# Mutating a nanobody against a DSBA-like thioredoxin domain

The target is a DSBA-like thioredoxin domain-containing protein from a Clostridiaceae bacterium.

Target sequence: MNILEVFFDYECPYCMKGYEYLRKHLPAHPEITVVFRPCEAHPRPEDHPPHTDLAIQGYYFAKVKNNDLHAYNTRLFEAVHKDEIDVENPHVLADYVADLVDRDDYVRVLQDGTYREIQEKGNDYAYEDNDVWFLPAFRMNGETLDAVGDVGVTEEQVSDFLRKAKR

Starting nanobody: QVQLQESGGGLVQAGGSLRLSCAASGSPRVPDTMGWYRQAPGKQRELVAHSDYDDLTDYADSVKGRFTISRDNAKNTVYLQMNSLKPEDTAVYYCNASLYDFWGGKYDYWGQGTQVTVSS

Folding the sequences together gives this model.
């Protein structure tokens, strides 16, 4: 069983690149199950906008509702890096992803904090439990691939890491 | 390719319990989500419950507190524990598994269904 854990934040441009490499190379590895582990690169009280806690809570909503998570992740990278929308505003987020999730329920769960606890625990899981210090980070079969600060990961590193899957 | 085999259906008195199971064979990997849908005669198929890989679950309002979904990822198997059954729960119950594909989207697979009949 090959479980690939991917630690990432939507605000991190190196995560966006790592996600693109993953998306490109994963079709060659039908034996890998990907488990996304979103976490905040710059959680409050650090003053480093945009804060993506709501976007990540939206990820868990989409996951629970069996929505298209890969479309959601792609859209949220675009939200931050392409269209630069206000991802700290639940209504702006909901309008941006309204074709992917139920808009009214999405706004409600963000306003109510329904997924806040699991989102905050995702930070602890990355930083405390898995010693993730730079994003993106990858874990599979006891192997690790961590980004290098201000560099990220290379396409070759990601491709080589996926080949560690057991056949 | 991916094949789902349900078991555990049958006839039960109101207030009784049943446990459904469904194993996925021929899957290249652990399914991203597994779940249960049901269809009563003359009605549309509706979600009962589903669970992702990490046991993040969703339930239909009509079954909350009475039904519990669980899964065994090592066996690619999902279970539905149905307690406090009502005649309104009578339906064919279908197992579902979803596999995500980064380049092509989401693929859904369905079992053949198992009849659950709750008599008063």
């Amino acid at each position: 069983m090959n479980i690939l854990e991917v630690f990432f934040d939507y605000e991190c441009p190196y995560c966006m690149k790592g996600y693109e490499y993953l998306r490109k190379h994963l079709p060659a590895h039908p034996e890998i199950t990907v488990v996304f582990r979103p976490c905040e690169a710059h959680p409050r009280p650090e003053d480093h906008p945009p804060h993506t806690d709501l976007a990540i809570q939206g990820y868990y909503f989409a996951k629970v509702k069996n929505n298209d998570l890969h479309a959601y992740n792609t859209r949220l990278f675009e939200a931050v890096h392409k269209d630069e929308i206000d991802v700290e505003n639940p209504h702006v987020l909901a309008d941006y992803v309204a074709d992917l999730v139920d808009r009214d329920d999405y706004v409600r769960v963000l306003q109510d904090g329904t997924y806040r606890e699991i989102q905050e625990k995702g930070n602890d899981y990355a930083y405390e439990d898995n010693d993730v210090w730079f994003l993106p980070a990858f874990r599979m079969n006891g192997e690790t691939l961590d980004a290098v600060g201000d560099v990220g990961v290379t396409e070759e590193q990601v491709s080589d890491f996926l080949r560690k899957a057991k056949r | 390719q991916v094949q789902l085999q349900e078991s555990g259906g049958g006839l039960v008195q109101a207030g009784g319990s049943l446990r459904l199971s469904c194993a996925a064979s021929g899957s290249p990997r652990v399914p991203d989500t597994m779940g249960w849908y049901r269809q009563a005669p003359g009605k549309q198929r509706e979600l009962v419950a589903h669970s992702d890989y990490d046991d993040l679950t969703d339930y239909a309002d009509s079954v909350k507190g009475r039904f519990t979904i669980s899964r065994d990822n090592a066996k690619n198997t999902v279970y539905l524990q149905m307690n406090s059954l009502k005649p309104e729960d009578t339906a064919v119950y279908y197992c579902n598994a979803s596999l995500y594909d980064f380049w092509g989207g989401k693929y859904d697979y369905w079992g053949q269904g198992t009849q659950v009949t709750v008599s008063s």

Residues are numbered sequentially along each chain, without an antibody numbering scheme. Every structure and outcome here is computed, and none has been confirmed by experiment.

## The site

All three of the nanobody's complementarity-determining regions (CDRs) reach the target. In CDR1, binder P28, R29 and V30 lie along target P30 to T33, where a loop runs into a strand. In CDR2, binder Y53 rests on target strand residues I3 and V35, and binder L56 on target helix residues K63 and V64. Around them, binder D52, D54 and D58 form salt bridges with a basic patch made of target R37, K63 and K65.

In CDR3, binder Y100 and K106 hydrogen-bond to the target loop around N66. Binder F102 and W103 meet a mostly helical surface that includes target R23, L26, P27 and H70.

Each candidate is made from, and compared with, the best design so far, called the template.

## L56I/W103D

With L56I/W103D, predicted binding is essentially unchanged, and the starting design remains the template. Isoleucine keeps leucine's contacts with target K63 and V64 and adds target Y60. Aspartate only grazes target P27, where the tryptophan rested, and binder F102 loses its backbone hydrogen bond to target R23 and its contact with target V34. These changes may be minor, or they may cancel.

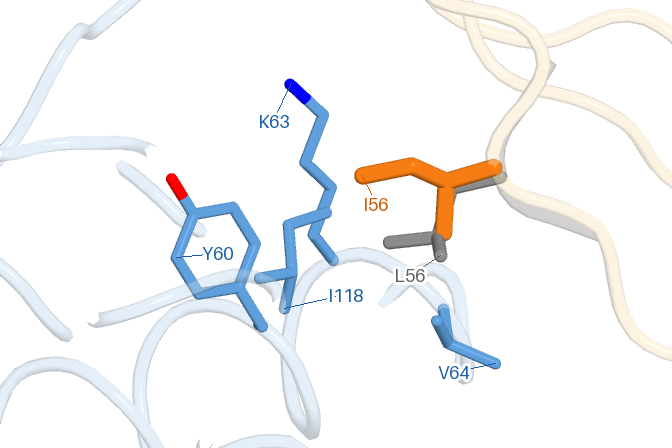
L56I beside target Y60, K63, V64 and I118, with the old side chain gray, the new one orange and target residues blue. Each close-up shows one of several predicted models, with close polar atoms joined by dashes; some don't hold up in repeat predictions, and the text doesn't count them.

## Y100W

Y100W outperforms the template in silico by a wide margin. Tyrosine hydrogen-bonds to target N66 and the backbone of target N67. Tryptophan still bonds to N66 and also lies against target N66, N67 and D68. The larger indole ring probably covers this loop better while still offering a hydrogen-bond donor. This candidate becomes the template.

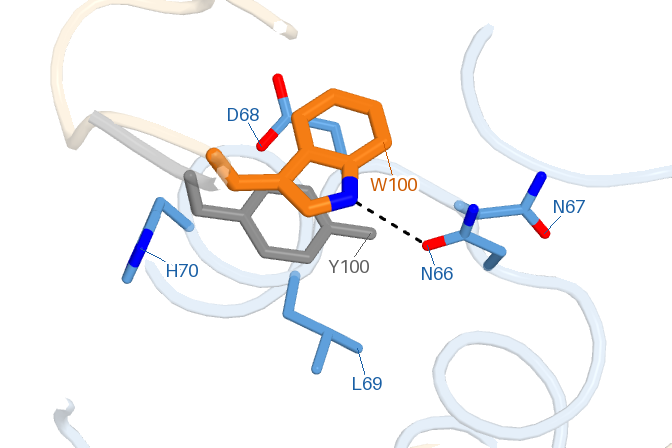
Y100W beside target N66, N67, D68, L69 and H70.

## R29K/T57M

The predicted effect of R29K/T57M is strongly negative, and neither mutation is kept. Binder R29 spans target E31, I32 and T33, whereas lysine reaches only T33. Binder position 57 hardly meets target V64 with either side chain. Elsewhere, binder P28 loses target P30, while binder L56 gains target Y60. Lysine preserves the charge, so arginine's reach and flat guanidinium group may be what matters, although T57M could share the blame.

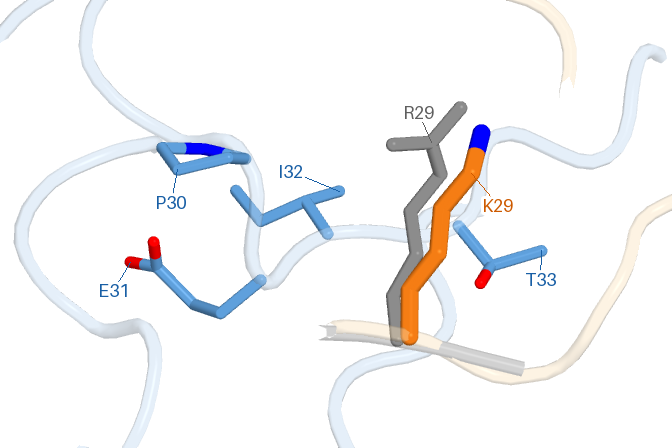
R29K beside target P30, E31, I32 and T33.

## R29S/L56S

R29S/L56S sharply reduces predicted binding, so the template stands. The candidate cannot be placed reliably on the target, which leaves its contacts unknown. Serine is probably too short to replace either arginine along target E31 to T33 or leucine against target K63 and V64, but the two effects cannot be separated.

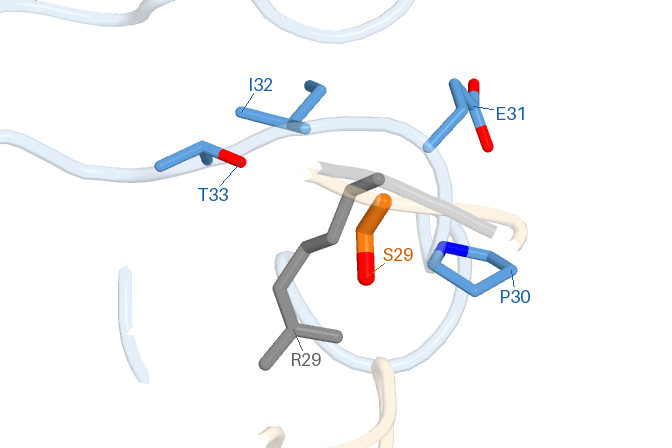
R29S, overlaid on the template's pose, beside target P30 to T33.

## R29I/W100N

R29I/W100N falls far below the template in silico and is set aside. No dependable binding geometry emerges. Isoleucine lacks the length and charge that arginine brings to target E31 to T33. Asparagine can form hydrogen bonds but has no ring to lay over target N66 to D68. Either loss could be responsible.

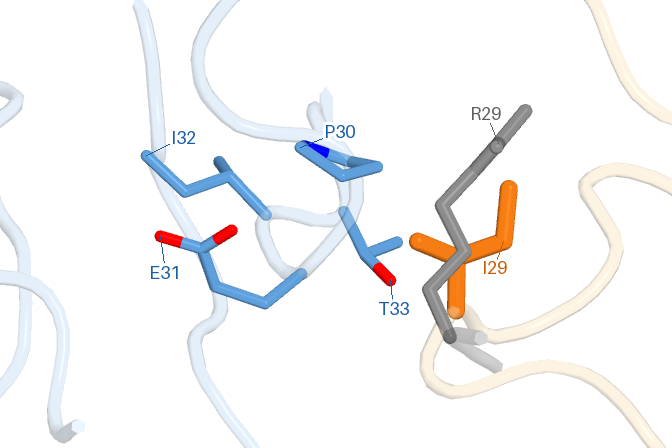
R29I beside target P30, E31, I32 and T33.

## D54Q

D54Q alone has a large negative predicted effect, and the template keeps its aspartate. Binder D54 forms salt bridges with target R37 and K63, whereas the glutamine variant has no trustworthy pose. Glutamine is polar but neutral and longer, which suggests that this spot needs a negative charge, a short side chain, or both.

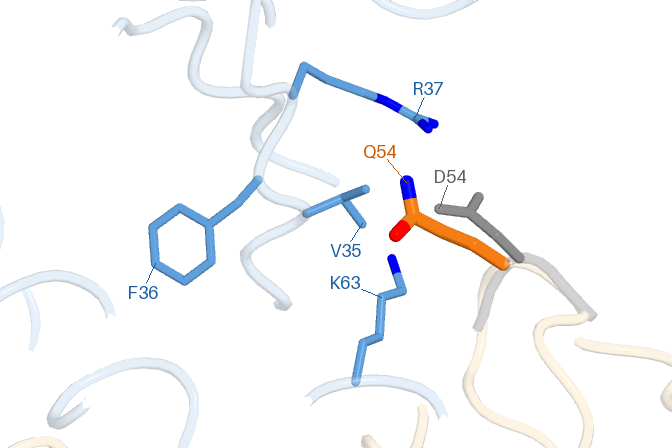
D54Q, overlaid on the template's pose, near target V35, F36, R37 and K63.

## L56I

On its own, L56I underperforms in silico, so leucine stays. Isoleucine retains target K63 and V64 and adds target I118, so the contacts do not explain the loss. Branching next to the backbone may fit less comfortably here. The earlier neutral result with L56I involved both a second mutation and a different template.

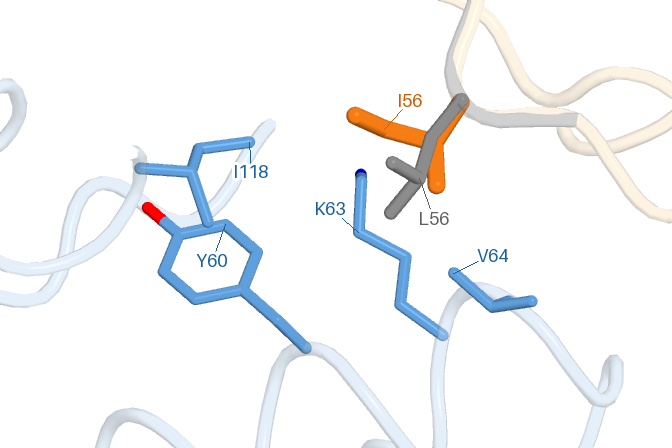
L56I beside target Y60, K63, V64 and I118.

## P28R/V30H

Predicted binding is improved by P28R/V30H, and both mutations enter the template. Arginine keeps proline's contact with target P30 and adds a salt bridge to target E31. Histidine preserves valine's contact with target M1 and its backbone hydrogen bond to target T33, and now also leans against T33.

Elsewhere, binder S98 gains a hydrogen bond to target N66, binder W100 stops packing against that residue, and binder R29 loses target E31. The new charge pair and fuller coverage of the strand are both plausible causes of the gain.

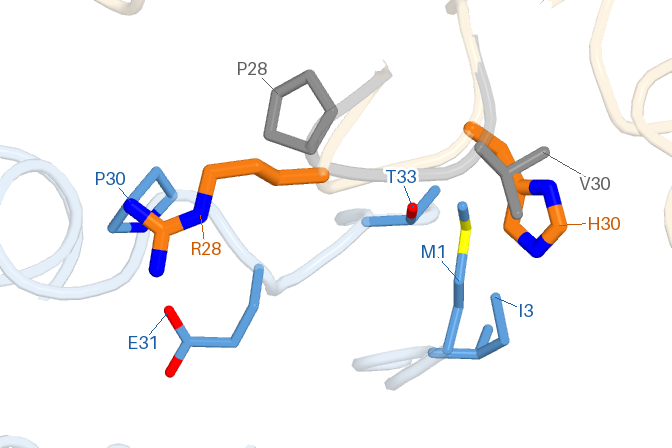
P28R and V30H with target M1, I3, P30, E31 and T33.

## R29S/W103D

R29S/W103D greatly reduces predicted binding and is not carried forward. Arginine at binder position 29 touches target I32 and T33, but serine keeps only T33. Tryptophan at binder position 103 lies against target R23 and P27, while aspartate finds no lasting partner. W103D was tolerated in an earlier pair, which points tentatively to R29S, though the template has since changed.

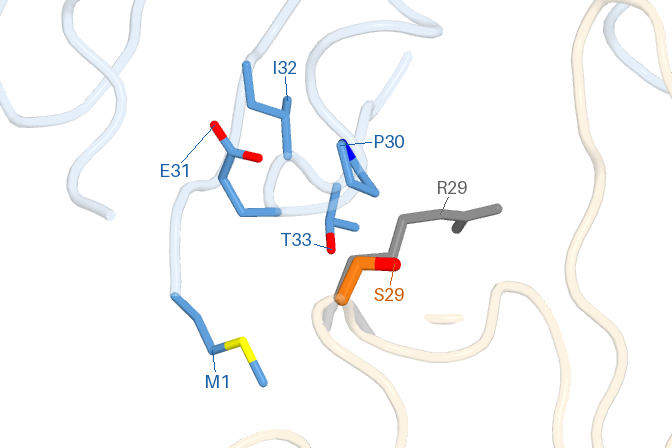
R29S beside target M1 and P30 to T33.

## F102T/W103H

F102T/W103H has a positive predicted effect and becomes the template. Phenylalanine contacts target Y19, L22, R23, L26, F36 and H70. Threonine keeps only L26, H70 and the backbone hydrogen bond to R23. At binder position 103, histidine retains target R23 but gives up target P27.

The interface loses contacts here, so they offer no direct explanation. Smaller, more polar side chains may let CDR3 settle more easily, but this candidate cannot show which mutation helps.

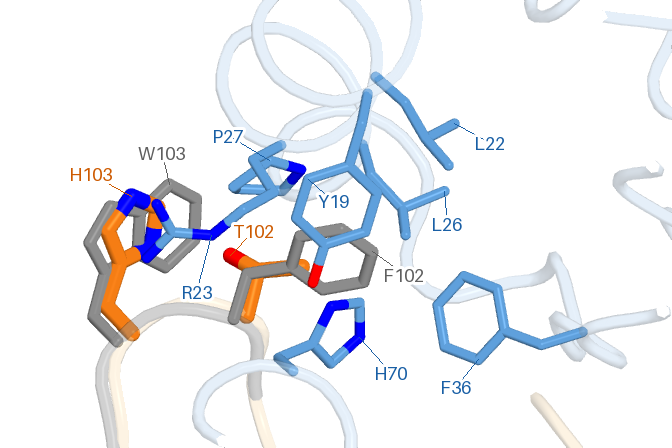
F102T and W103H with target Y19, L22, R23, L26, P27, F36 and H70.

## R28K/D52E

R28K/D52E underperforms heavily in silico, leaving the template as it is. Lysine still touches target P30 but lacks arginine's salt bridge to target E31. Glutamate still touches target K63 but lacks aspartate's salt bridge to it. Both mutations conserve charge, so these pairings appear to depend on side-chain length and shape as well.

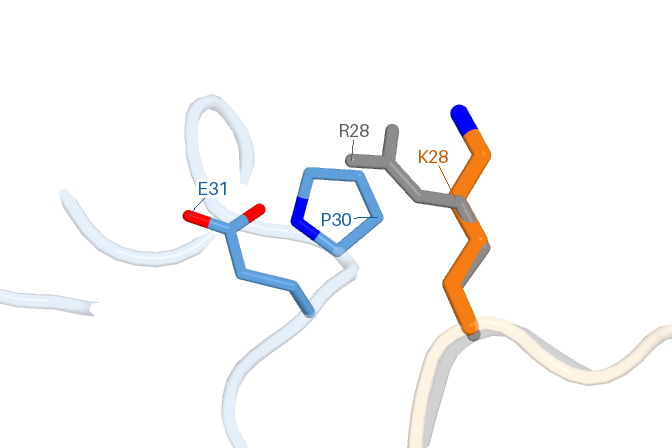
R28K beside target P30 and E31.

## R29I/D101Y

For R29I/D101Y, predicted binding is much reduced, and the candidate is dropped. Its pose is too uncertain to read. In the template, binder R29 lies on target I32 and T33, while binder D101 only brushes target H70. Losing the arginine again is a likely cause, but a bulky tyrosine could also disturb CDR3.

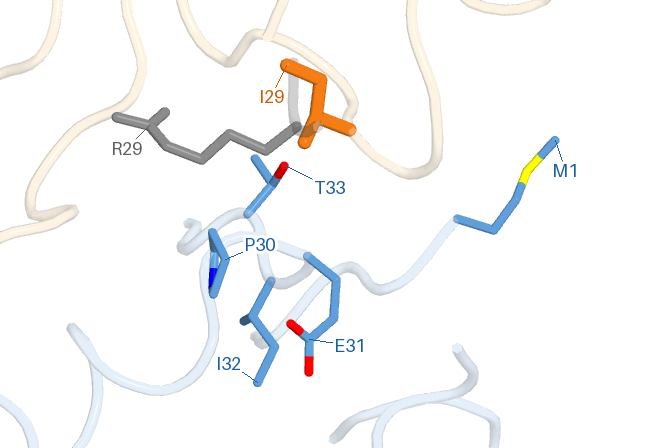
R29I beside target M1 and P30 to T33.

## L56K/K106T

The predicted effect of L56K/K106T is strongly negative, and the template is retained. No reliable complex is obtained. In the template, binder L56 sits against target K63, V64 and I118, and binder K106 has only marginal contact with target N66. Lysine at position 56 would bring a positive charge to a nonpolar contact beside target K63, a plausible penalty that this pair does not isolate.

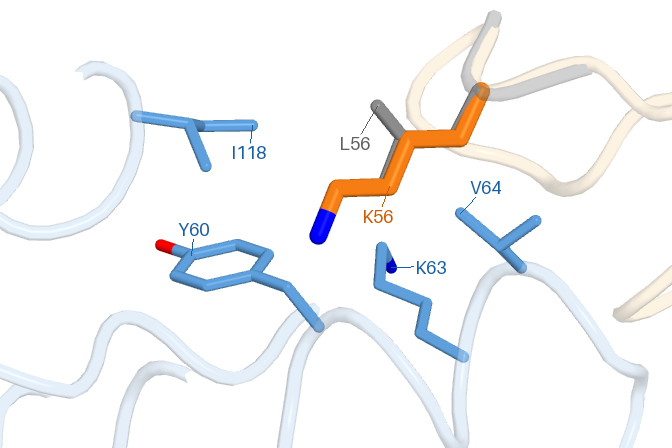
L56K, overlaid on the template's pose, near target Y60, K63, V64 and I118.

## R28L/D54N

R28L/D54N causes a steep fall in predicted binding, and neither mutation is adopted. The candidate's placement is uncertain, but neutral side chains cannot reproduce the salt bridges from binder R28 to target E31 or from binder D54 to target R37 and K63. Asparagine is close to aspartate in size, so the result fits a need for charge at position 54, although R28L may contribute.

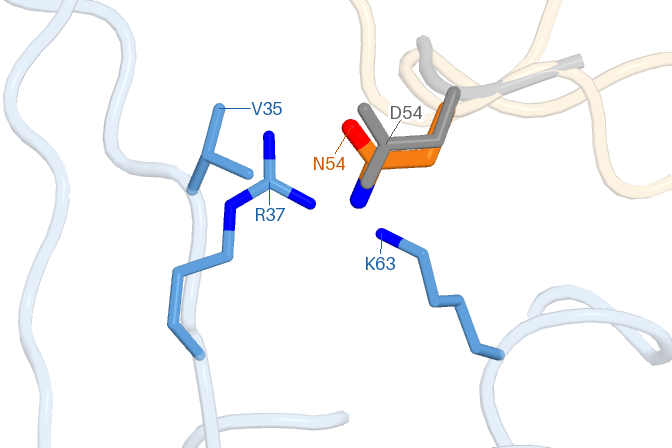
D54N, overlaid on the template's pose, near target V35, R37 and K63.

## R29D/Y53L

In silico, R29D/Y53L does far worse than the template and is discarded. It yields no credible pose. Aspartate would shorten the side chain lying on target I32 and T33 and put a negative charge near target E31. Leucine would remove the aromatic ring that covers target I3, T33 and V35. Either change could be costly.

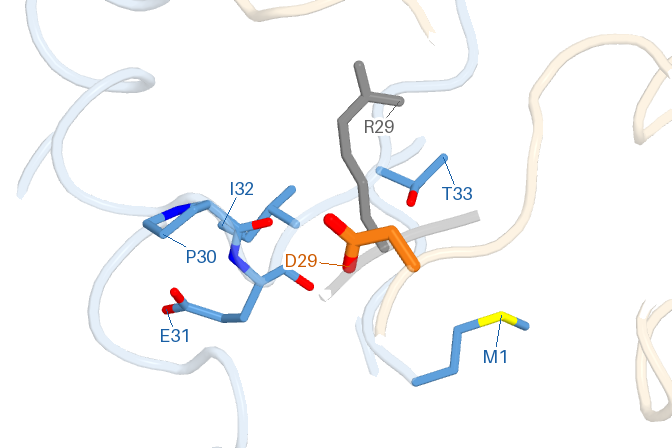
R29D beside target M1 and P30 to T33.

## T102L

T102L reduces predicted binding, so threonine stays. Leucine keeps threonine's contacts and adds packing against target L22, R23 and F36, while binder H103 gains a hydrogen bond to the backbone of target R23. These added contacts do not account for a loss. Together with F102T/W103H, the result suggests that a small polar residue suits this position better than a larger hydrophobic one.

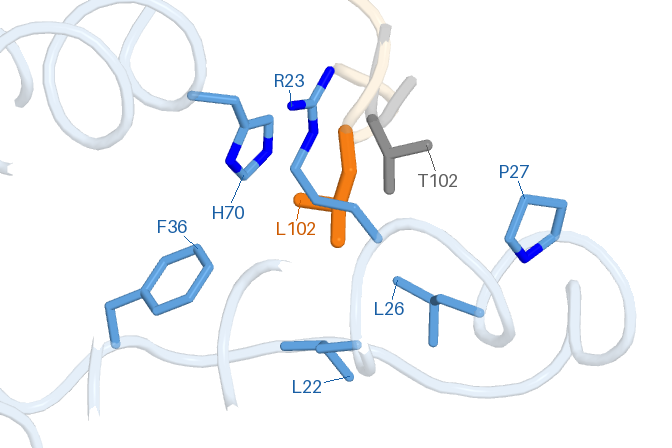
T102L with target L22, R23, L26, P27, F36 and H70.

## Y53S

Y53S underperforms in silico and is not kept. Tyrosine covers target I3, T33 and V35, whereas serine makes no persistent contact. Neighboring binder D54 also loses its salt bridge to target K63. The ring probably both shields this largely nonpolar strand surface and helps position CDR2.

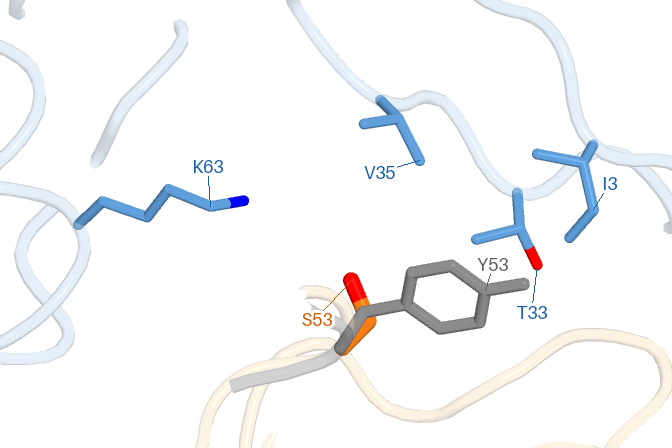
Y53S beside target I3, T33, V35 and K63.

## The resulting design

The best design carries P28R/V30H/Y100W/F102T/W103H. Its predicted binding is greatly improved over the start, and its interface is modelled with confidence.

Final nanobody: QVQLQESGGGLVQAGGSLRLSCAASGSRRHPDTMGWYRQAPGKQRELVAHSDYDDLTDYADSVKGRFTISRDNAKNTVYLQMNSLKPEDTAVYYCNASLWDTHGGKYDYWGQGTQVTVSS

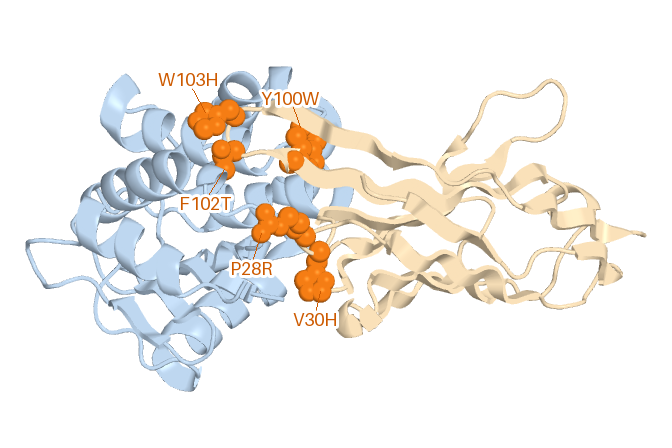
The final complex, with the target pale blue, the binder pale orange and the side chains that differ from the start as orange spheres.

## What this target wants from a binder

In CDR1, the predictions favor R28 paired with target E31 and H30 against target M1 and T33, though these two were only introduced together. They also favor R29 along target I32 and T33. Every candidate replacing that arginine fares far worse, but each carries a second mutation.

In CDR2, they favor aspartates facing the target's basic patch. The evidence is clearest for binder D54, less direct for D52, and limited to contacts for D58. Beside these, an aromatic Y53 suits target I3 and V35, and leucine at binder position 56 suits target K63, V64 and I118.

In CDR3, the clearest single gain comes from W100, a broad ring with a hydrogen-bond donor at target N66 to D68. Near target R23, the predictions favor the smaller, more polar pair of binder T102 and H103.

The changes to avoid are neutralizing binder D54, removing the ring of Y53, and probably shortening R29 or making position 56 polar. Even swaps that conserve charge can cost a salt bridge, and extra contacts, as with L56I and T102L, can accompany weaker predicted binding.